The starting design is a 113-residue nanobody aimed at a Clostridia protein, the Na+-translocating membrane potential-generating system MpsC domain-containing protein, possibly just one domain of it.

Target sequence: MLKNKPMLEKELKRLIVRIHREVYGKGPEDVWVQINYNIATFCCSKSLTHMEEFLLSVPGGEEEVLRLRKNVAGYIKPRLLSEIEIACGVKVLRLTADLCVRTKTLFGAILFQDGFDEKPF

Starting nanobody: EVQLVESGGGVVQPGGSLRLSCVASRIIPDIEIDAWYRQTPGNQRDWLATIYFNGGTSYADSVKGRFTVSRDNAKNTVYLQMNSLRPEDTALYYCRDDLNDYWGQGTLVTVSS

Residues are numbered sequentially along each chain, without an antibody scheme. All structures and changes in binding are predictions, not measurements.

The nanobody sits against a largely helical surface. Its CDR2 residues Y52, F53 and N54 reach target M7, E11, R18, E83, I86 and A87. Target R14 forms salt bridges with D34 in CDR1 and D97 in CDR3, and also touches binder E32 and L99. Framework W47 rests on target R18 and E22.

Each candidate makes replacements in the working design, the best so far, and is compared with it.

## T50R

Is T50R favourable or unfavourable for binding? Unfavourable, by prediction. T50 in CDR2 only grazes target R18, and the arginine variant has no reliable pose. Placing two positive charges together may be the problem.

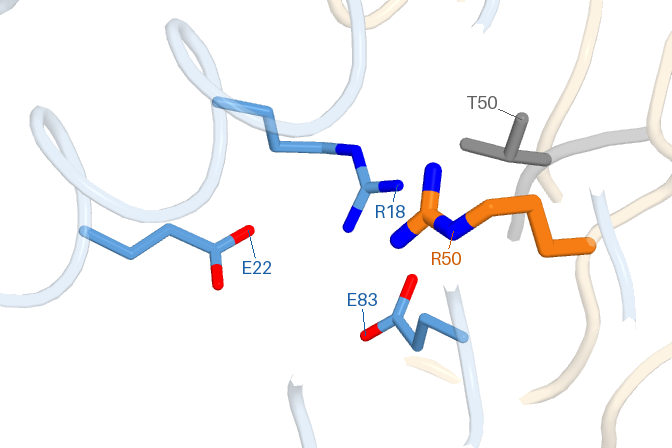
T50R near target R18, E22 and E83, with the old side chain gray, the new one orange and target residues blue. These views use one predicted model apiece and draw its polar contacts as dashes; the text counts only contacts that most of the models share.

## D98P

How does D98P rate as a modification? Most likely beneficial to modelled binding, so it is kept. The CDR3 aspartate hardly reaches target R18, whereas proline packs against target R14 and hydrogen-bonds through its backbone to R21. Binder E32 gains a backbone hydrogen bond to R14, though L99 loses target K10. Proline's rigid ring may help seat the loop.

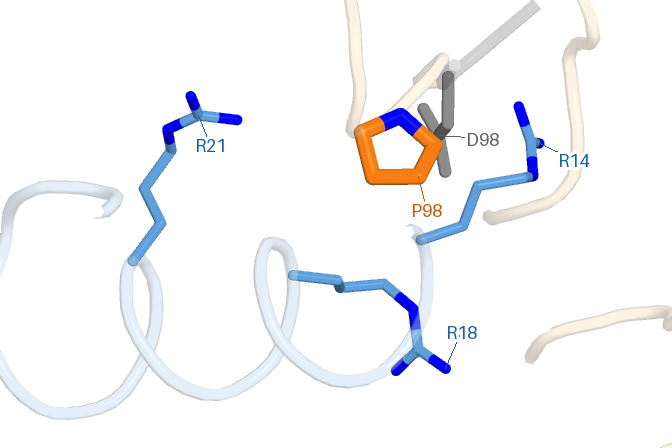
D98P with target R14, R18 and R21.

## E32Q, T50W and F53L

Does a candidate with E32Q, T50W and F53L bind more tightly or more loosely? Much more loosely, the prediction says. In the working design, E32 bonds to target R14, T50 now bonds to R18, and F53 covers M7, K10 and E11. No dependable pose emerges, and the three effects cannot be separated.

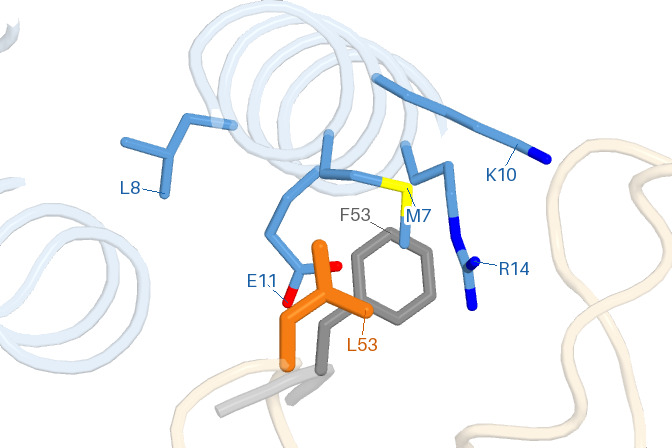
F53L beside target M7, K10 and E11.

## E32R, F53W and D101R

Would E32R, F53W and D101R together bind less well? Yes, far less well in the model, with no clear placement. D101 in CDR3 has no steady target contact to lose. Arginine at 32 could repel target R14, but no single replacement can be blamed.

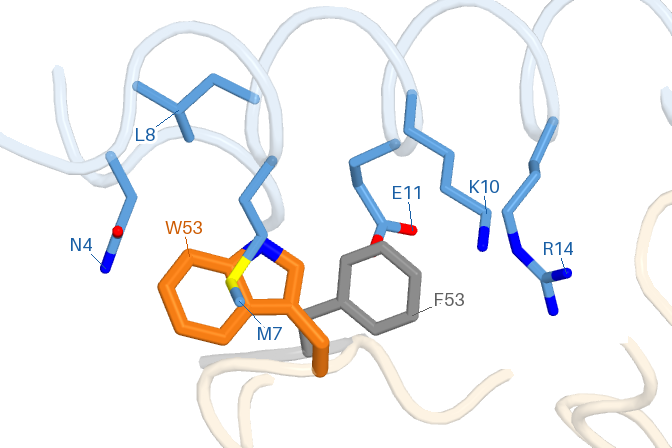
F53W laid onto the earlier design's pose, near target M7, K10 and E11.

## F53W

Does F53W alone hurt or help? It hurts predicted binding. Tryptophan keeps target M7 and the backbone hydrogen bond to E11, but trades K10 for L2 and N4. Binder W47 loses target E22, and binder E32 moves near the like-charged E11. The larger ring seems to shift the fit.

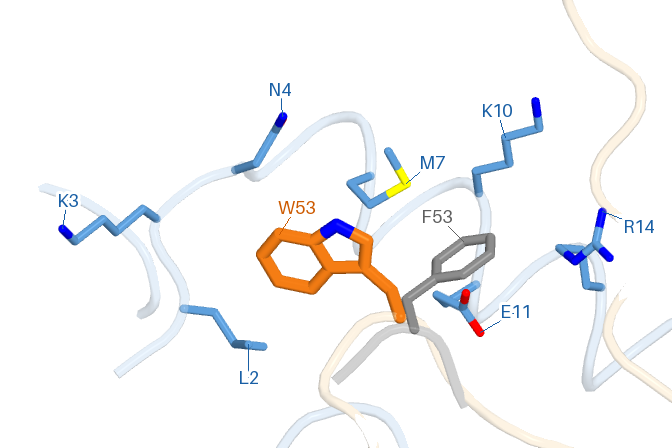
F53W among target L2, N4, M7 and E11.

## E32Q, T50W and P98Y

Should E32Q, T50W and P98Y help the binder engage? Yes, they are predicted to, and all three carry forward. Neutral Q32 hydrogen-bonds to target E11 while holding R14. W50 packs on target R18 without threonine's hydrogen bond, and Y98 exchanges proline's contacts for packing on R18 and R21. Binder S58 gains a hydrogen bond to target E83.

Aromatic rings suit arginine's flat, charged end, which may explain some of the gain, but the credit belongs to the trio.

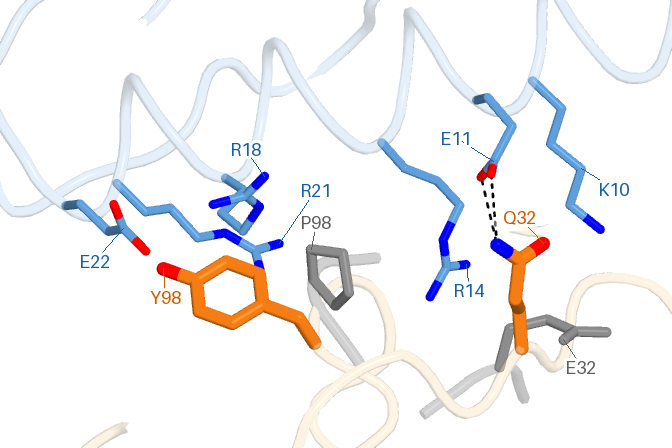
P98Y and E32Q with target E11, R14, R18 and R21.

## F53L

Is F53L by itself favourable? No, it is strongly unfavourable for computed binding. Leucine retains packing on target M7 and E11 and the backbone hydrogen bond, so the contacts don't explain the drop. It does make F53L the likely culprit in its earlier combination with E32Q and T50W.

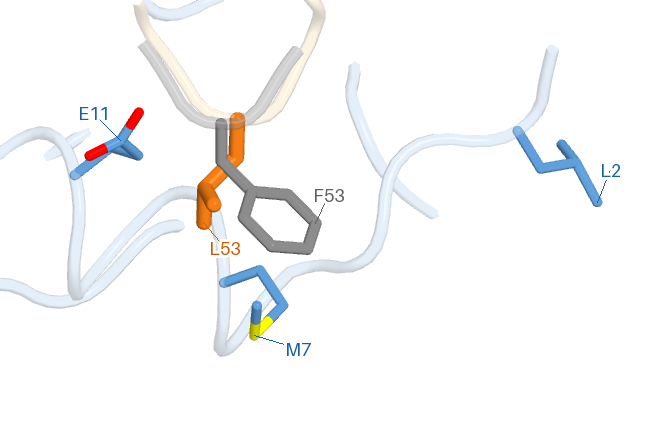
F53L near target L2, M7 and E11.

## D30R, F53L and L99V

How do D30R, F53L and L99V rate together? Most likely very harmful: predicted binding falls sharply and the pose is uncertain. D30 in CDR1 forms a salt bridge with target K10 that arginine cannot, and valine shortens the leucine lying on target R14 and V17. F53L alone could account for the result, however.

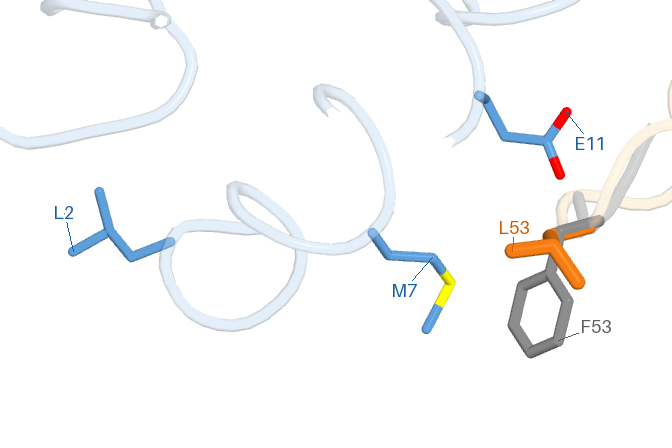
F53L, from the three-replacement candidate, with target L2, M7 and E11.

## D30E

Does D30E tighten or loosen binding? Neither; predicted binding is about the same, and D30 stays. Glutamate gives up the salt bridge to target K10 and only brushes R14, suggesting that this bridge contributes little.

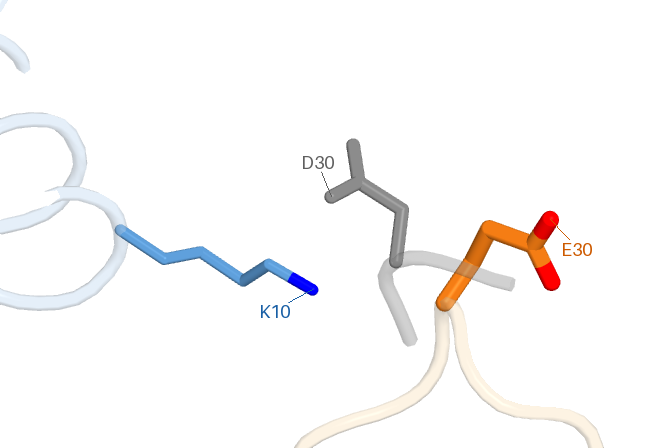
D30E beside target K10.

## L99D

Would the L99D variant bind less well? Yes, modelled binding is much weaker. Aspartate gains a salt bridge to target R14 but loses leucine's packing on V17. Meanwhile, binder D97 loses its own bridge to R14, and Q32 loses its bond to target E11. The new charge apparently competes for an arginine that already has partners.

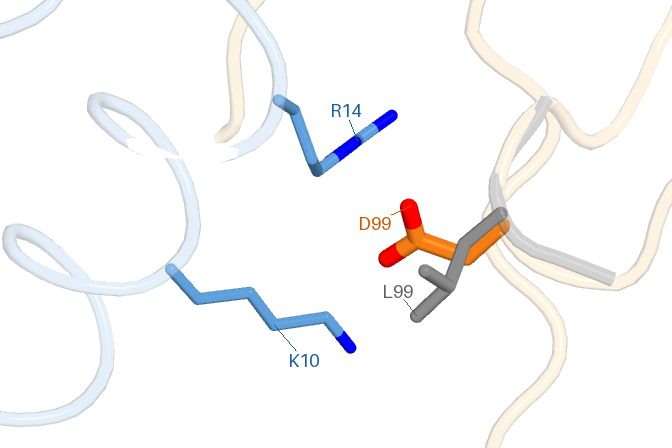
L99D with target K10 and R14, the old binder laid onto the new pose.

## W50T, Y52F and Y98D

Do W50T, Y52F and Y98D hurt or help? They hurt considerably, by prediction. T50 scarcely touches target R18. F52 keeps its packing but, lacking a hydroxyl, loses the hydrogen bonds to target R18 and E83. D98 replaces packing on R18 and R21 with a salt bridge to R18, which seemingly cannot offset the combined losses.

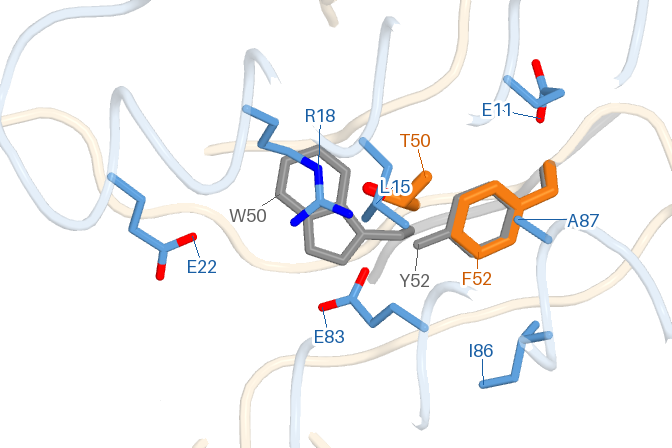
Y52F and W50T near target R18, E83, I86 and A87.

## T57F

Would you expect T57F to aid engagement? No, it is predicted to hinder it severely. T57 in CDR2 sits just within reach of target I86, and phenylalanine leaves no trustworthy pose. There may be too little room for a ring.

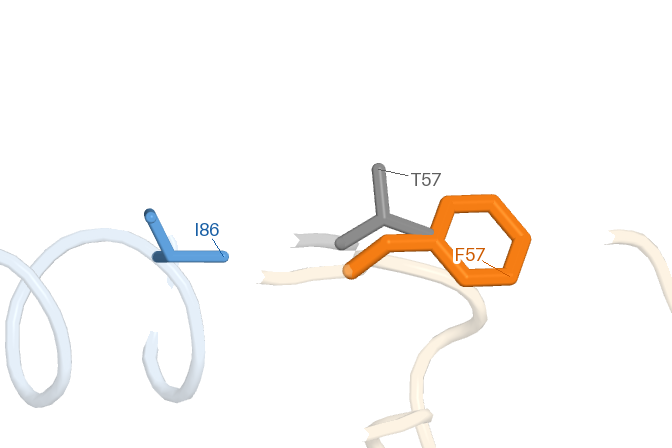
T57F beside target I86.

## D34P, W50Q and Y98W

Are D34P, W50Q and Y98W favourable as a set? They are very unfavourable in the model, which cannot place the binder with confidence. Proline removes the charge bridging to target R14, while the other two alter the rings on target R18 and R21. Their individual costs are unknown.

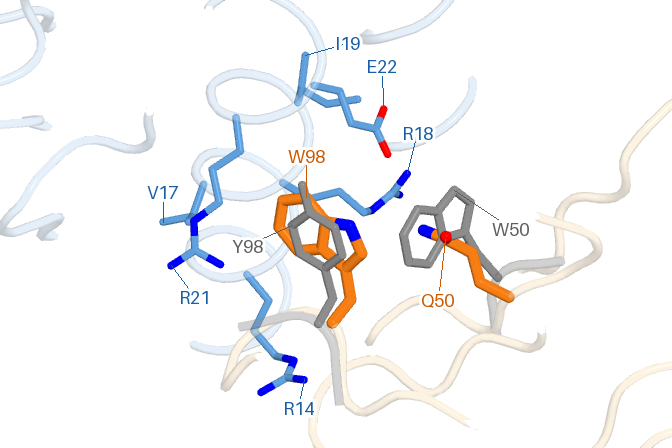
Y98W and W50Q laid onto the earlier design's pose, near target R18 and R21.

## Q32D, W50T and Y52F

How does the combination of Q32D, W50T and Y52F rate? Very harmful to predicted binding, with no settled pose. Aspartate would bring negative charge near target E11, where glutamine makes a hydrogen bond. The other two again remove a ring and a hydroxyl from around target R18, so that pair is suspect, though not isolated.

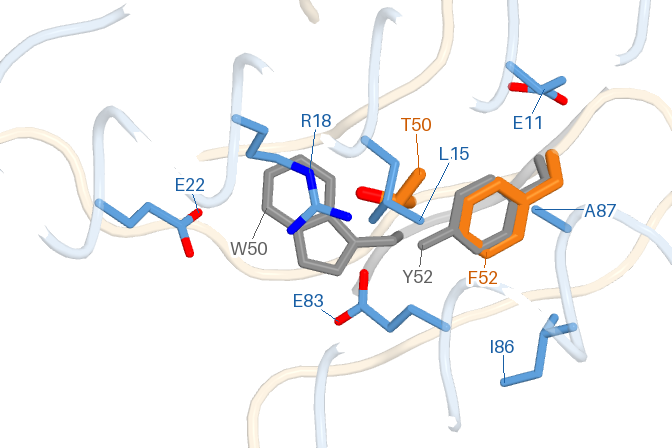
Y52F and W50T with target E11, R18 and E83.

## F53P, G56I and L99V

Do F53P, G56I and L99V give tighter or looser binding? Far looser, as computed, and no convincing pose appears. Proline removes the ring on target M7 and constrains a backbone that bonds to E11. Isoleucine adds CDR2 bulk where glycine skims target I86, and valine may reach V17 less well. Any of these could contribute.

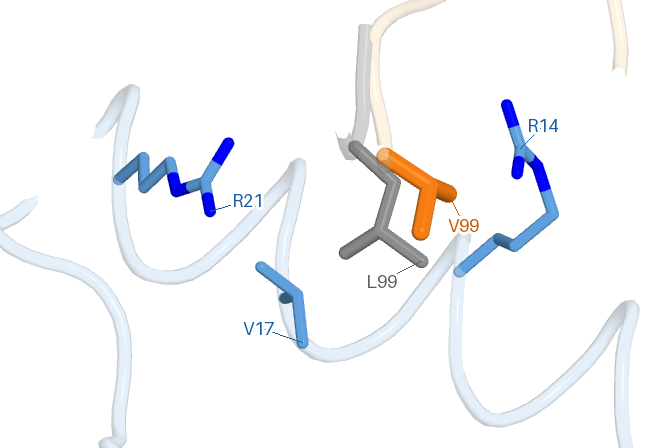
L99V laid onto the earlier design's pose, with target R14, V17 and R21.

## T57A

Would T57A bind less well? No, it is predicted to bind better and joins the working design. Alanine, like threonine, makes only glancing contact with target I86, so no new interaction explains the gain. Together with T57F, this suggests that a small side chain fits best.

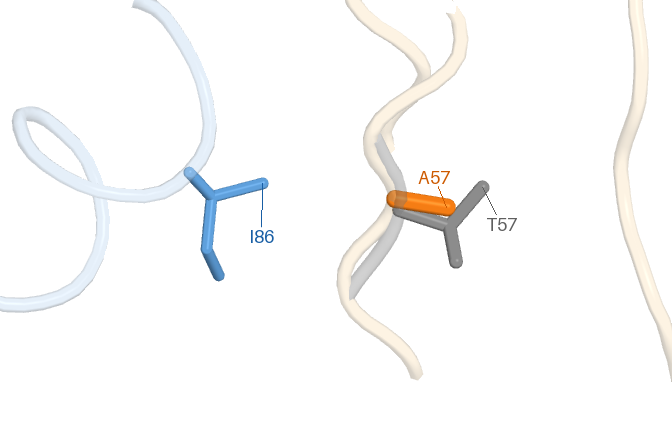
T57A beside target I86.

## Y52E

Does Y52E hurt or help? It badly hurts predicted binding and leaves the pose unresolved. Tyrosine packs on target E11, I86 and A87 while hydrogen-bonding to R18 and E83. Glutamate removes the ring and probably sets a negative charge against the two target glutamates.

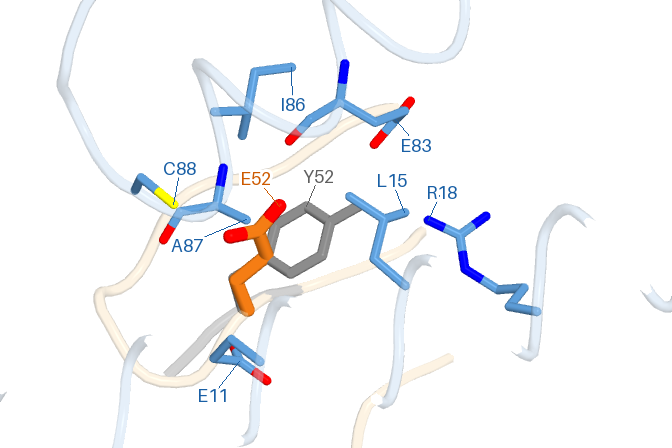
Y52E laid onto the earlier design's pose, among target E11, R18, E83, I86 and A87.

## The resulting design

The best design overall carries E32Q, T50W, T57A and D98Y. It is predicted to bind far better than the start, with a confidently modelled interface.

Final sequence: EVQLVESGGGVVQPGGSLRLSCVASRIIPDIQIDAWYRQTPGNQRDWLAWIYFNGGASYADSVKGRFTVSRDNAKNTVYLQMNSLRPEDTALYYCRDYLNDYWGQGTLVTVSS

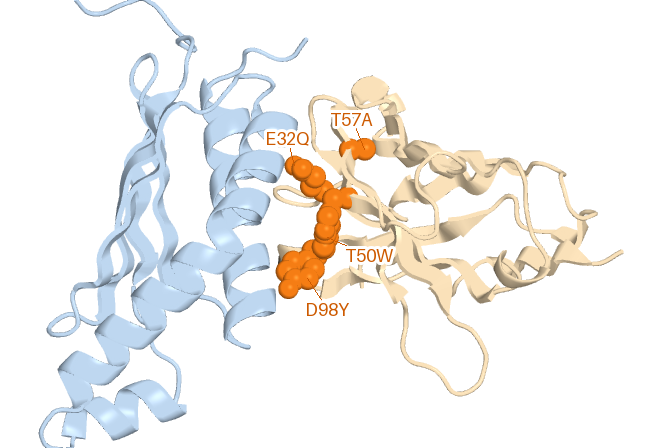
The final complex, with the target pale blue, the binder pale orange and side chains that differ from the start as orange spheres.

## What this target wants

The predictions favour a binder that surrounds target R14 and R18 with both packing and polar contacts. Binder D34 and D97 supply the salt bridges to R14, neutral Q32 links it to target E11, and hydrophobic L99 covers R14 and V17. Aromatic W50 and Y98 lie against target R18, with Y98 also reaching R21, although their benefit appears only jointly with Q32.

Elsewhere in CDR2, the predictions favour tyrosine at 52 for its ring and probably its hydroxyl, phenylalanine at 53 against target M7 and E11, and small alanine at 57. Binder N54 bonds to the backbone of target I86 and A87, and S58 to E83, though neither is varied here.

They argue against arginine at 50, acidic residues at 52 or 99, leucine or tryptophan at 53, and a bulky ring at 57. Even on this highly charged surface, a new salt bridge looks like a poor trade when it costs existing packing.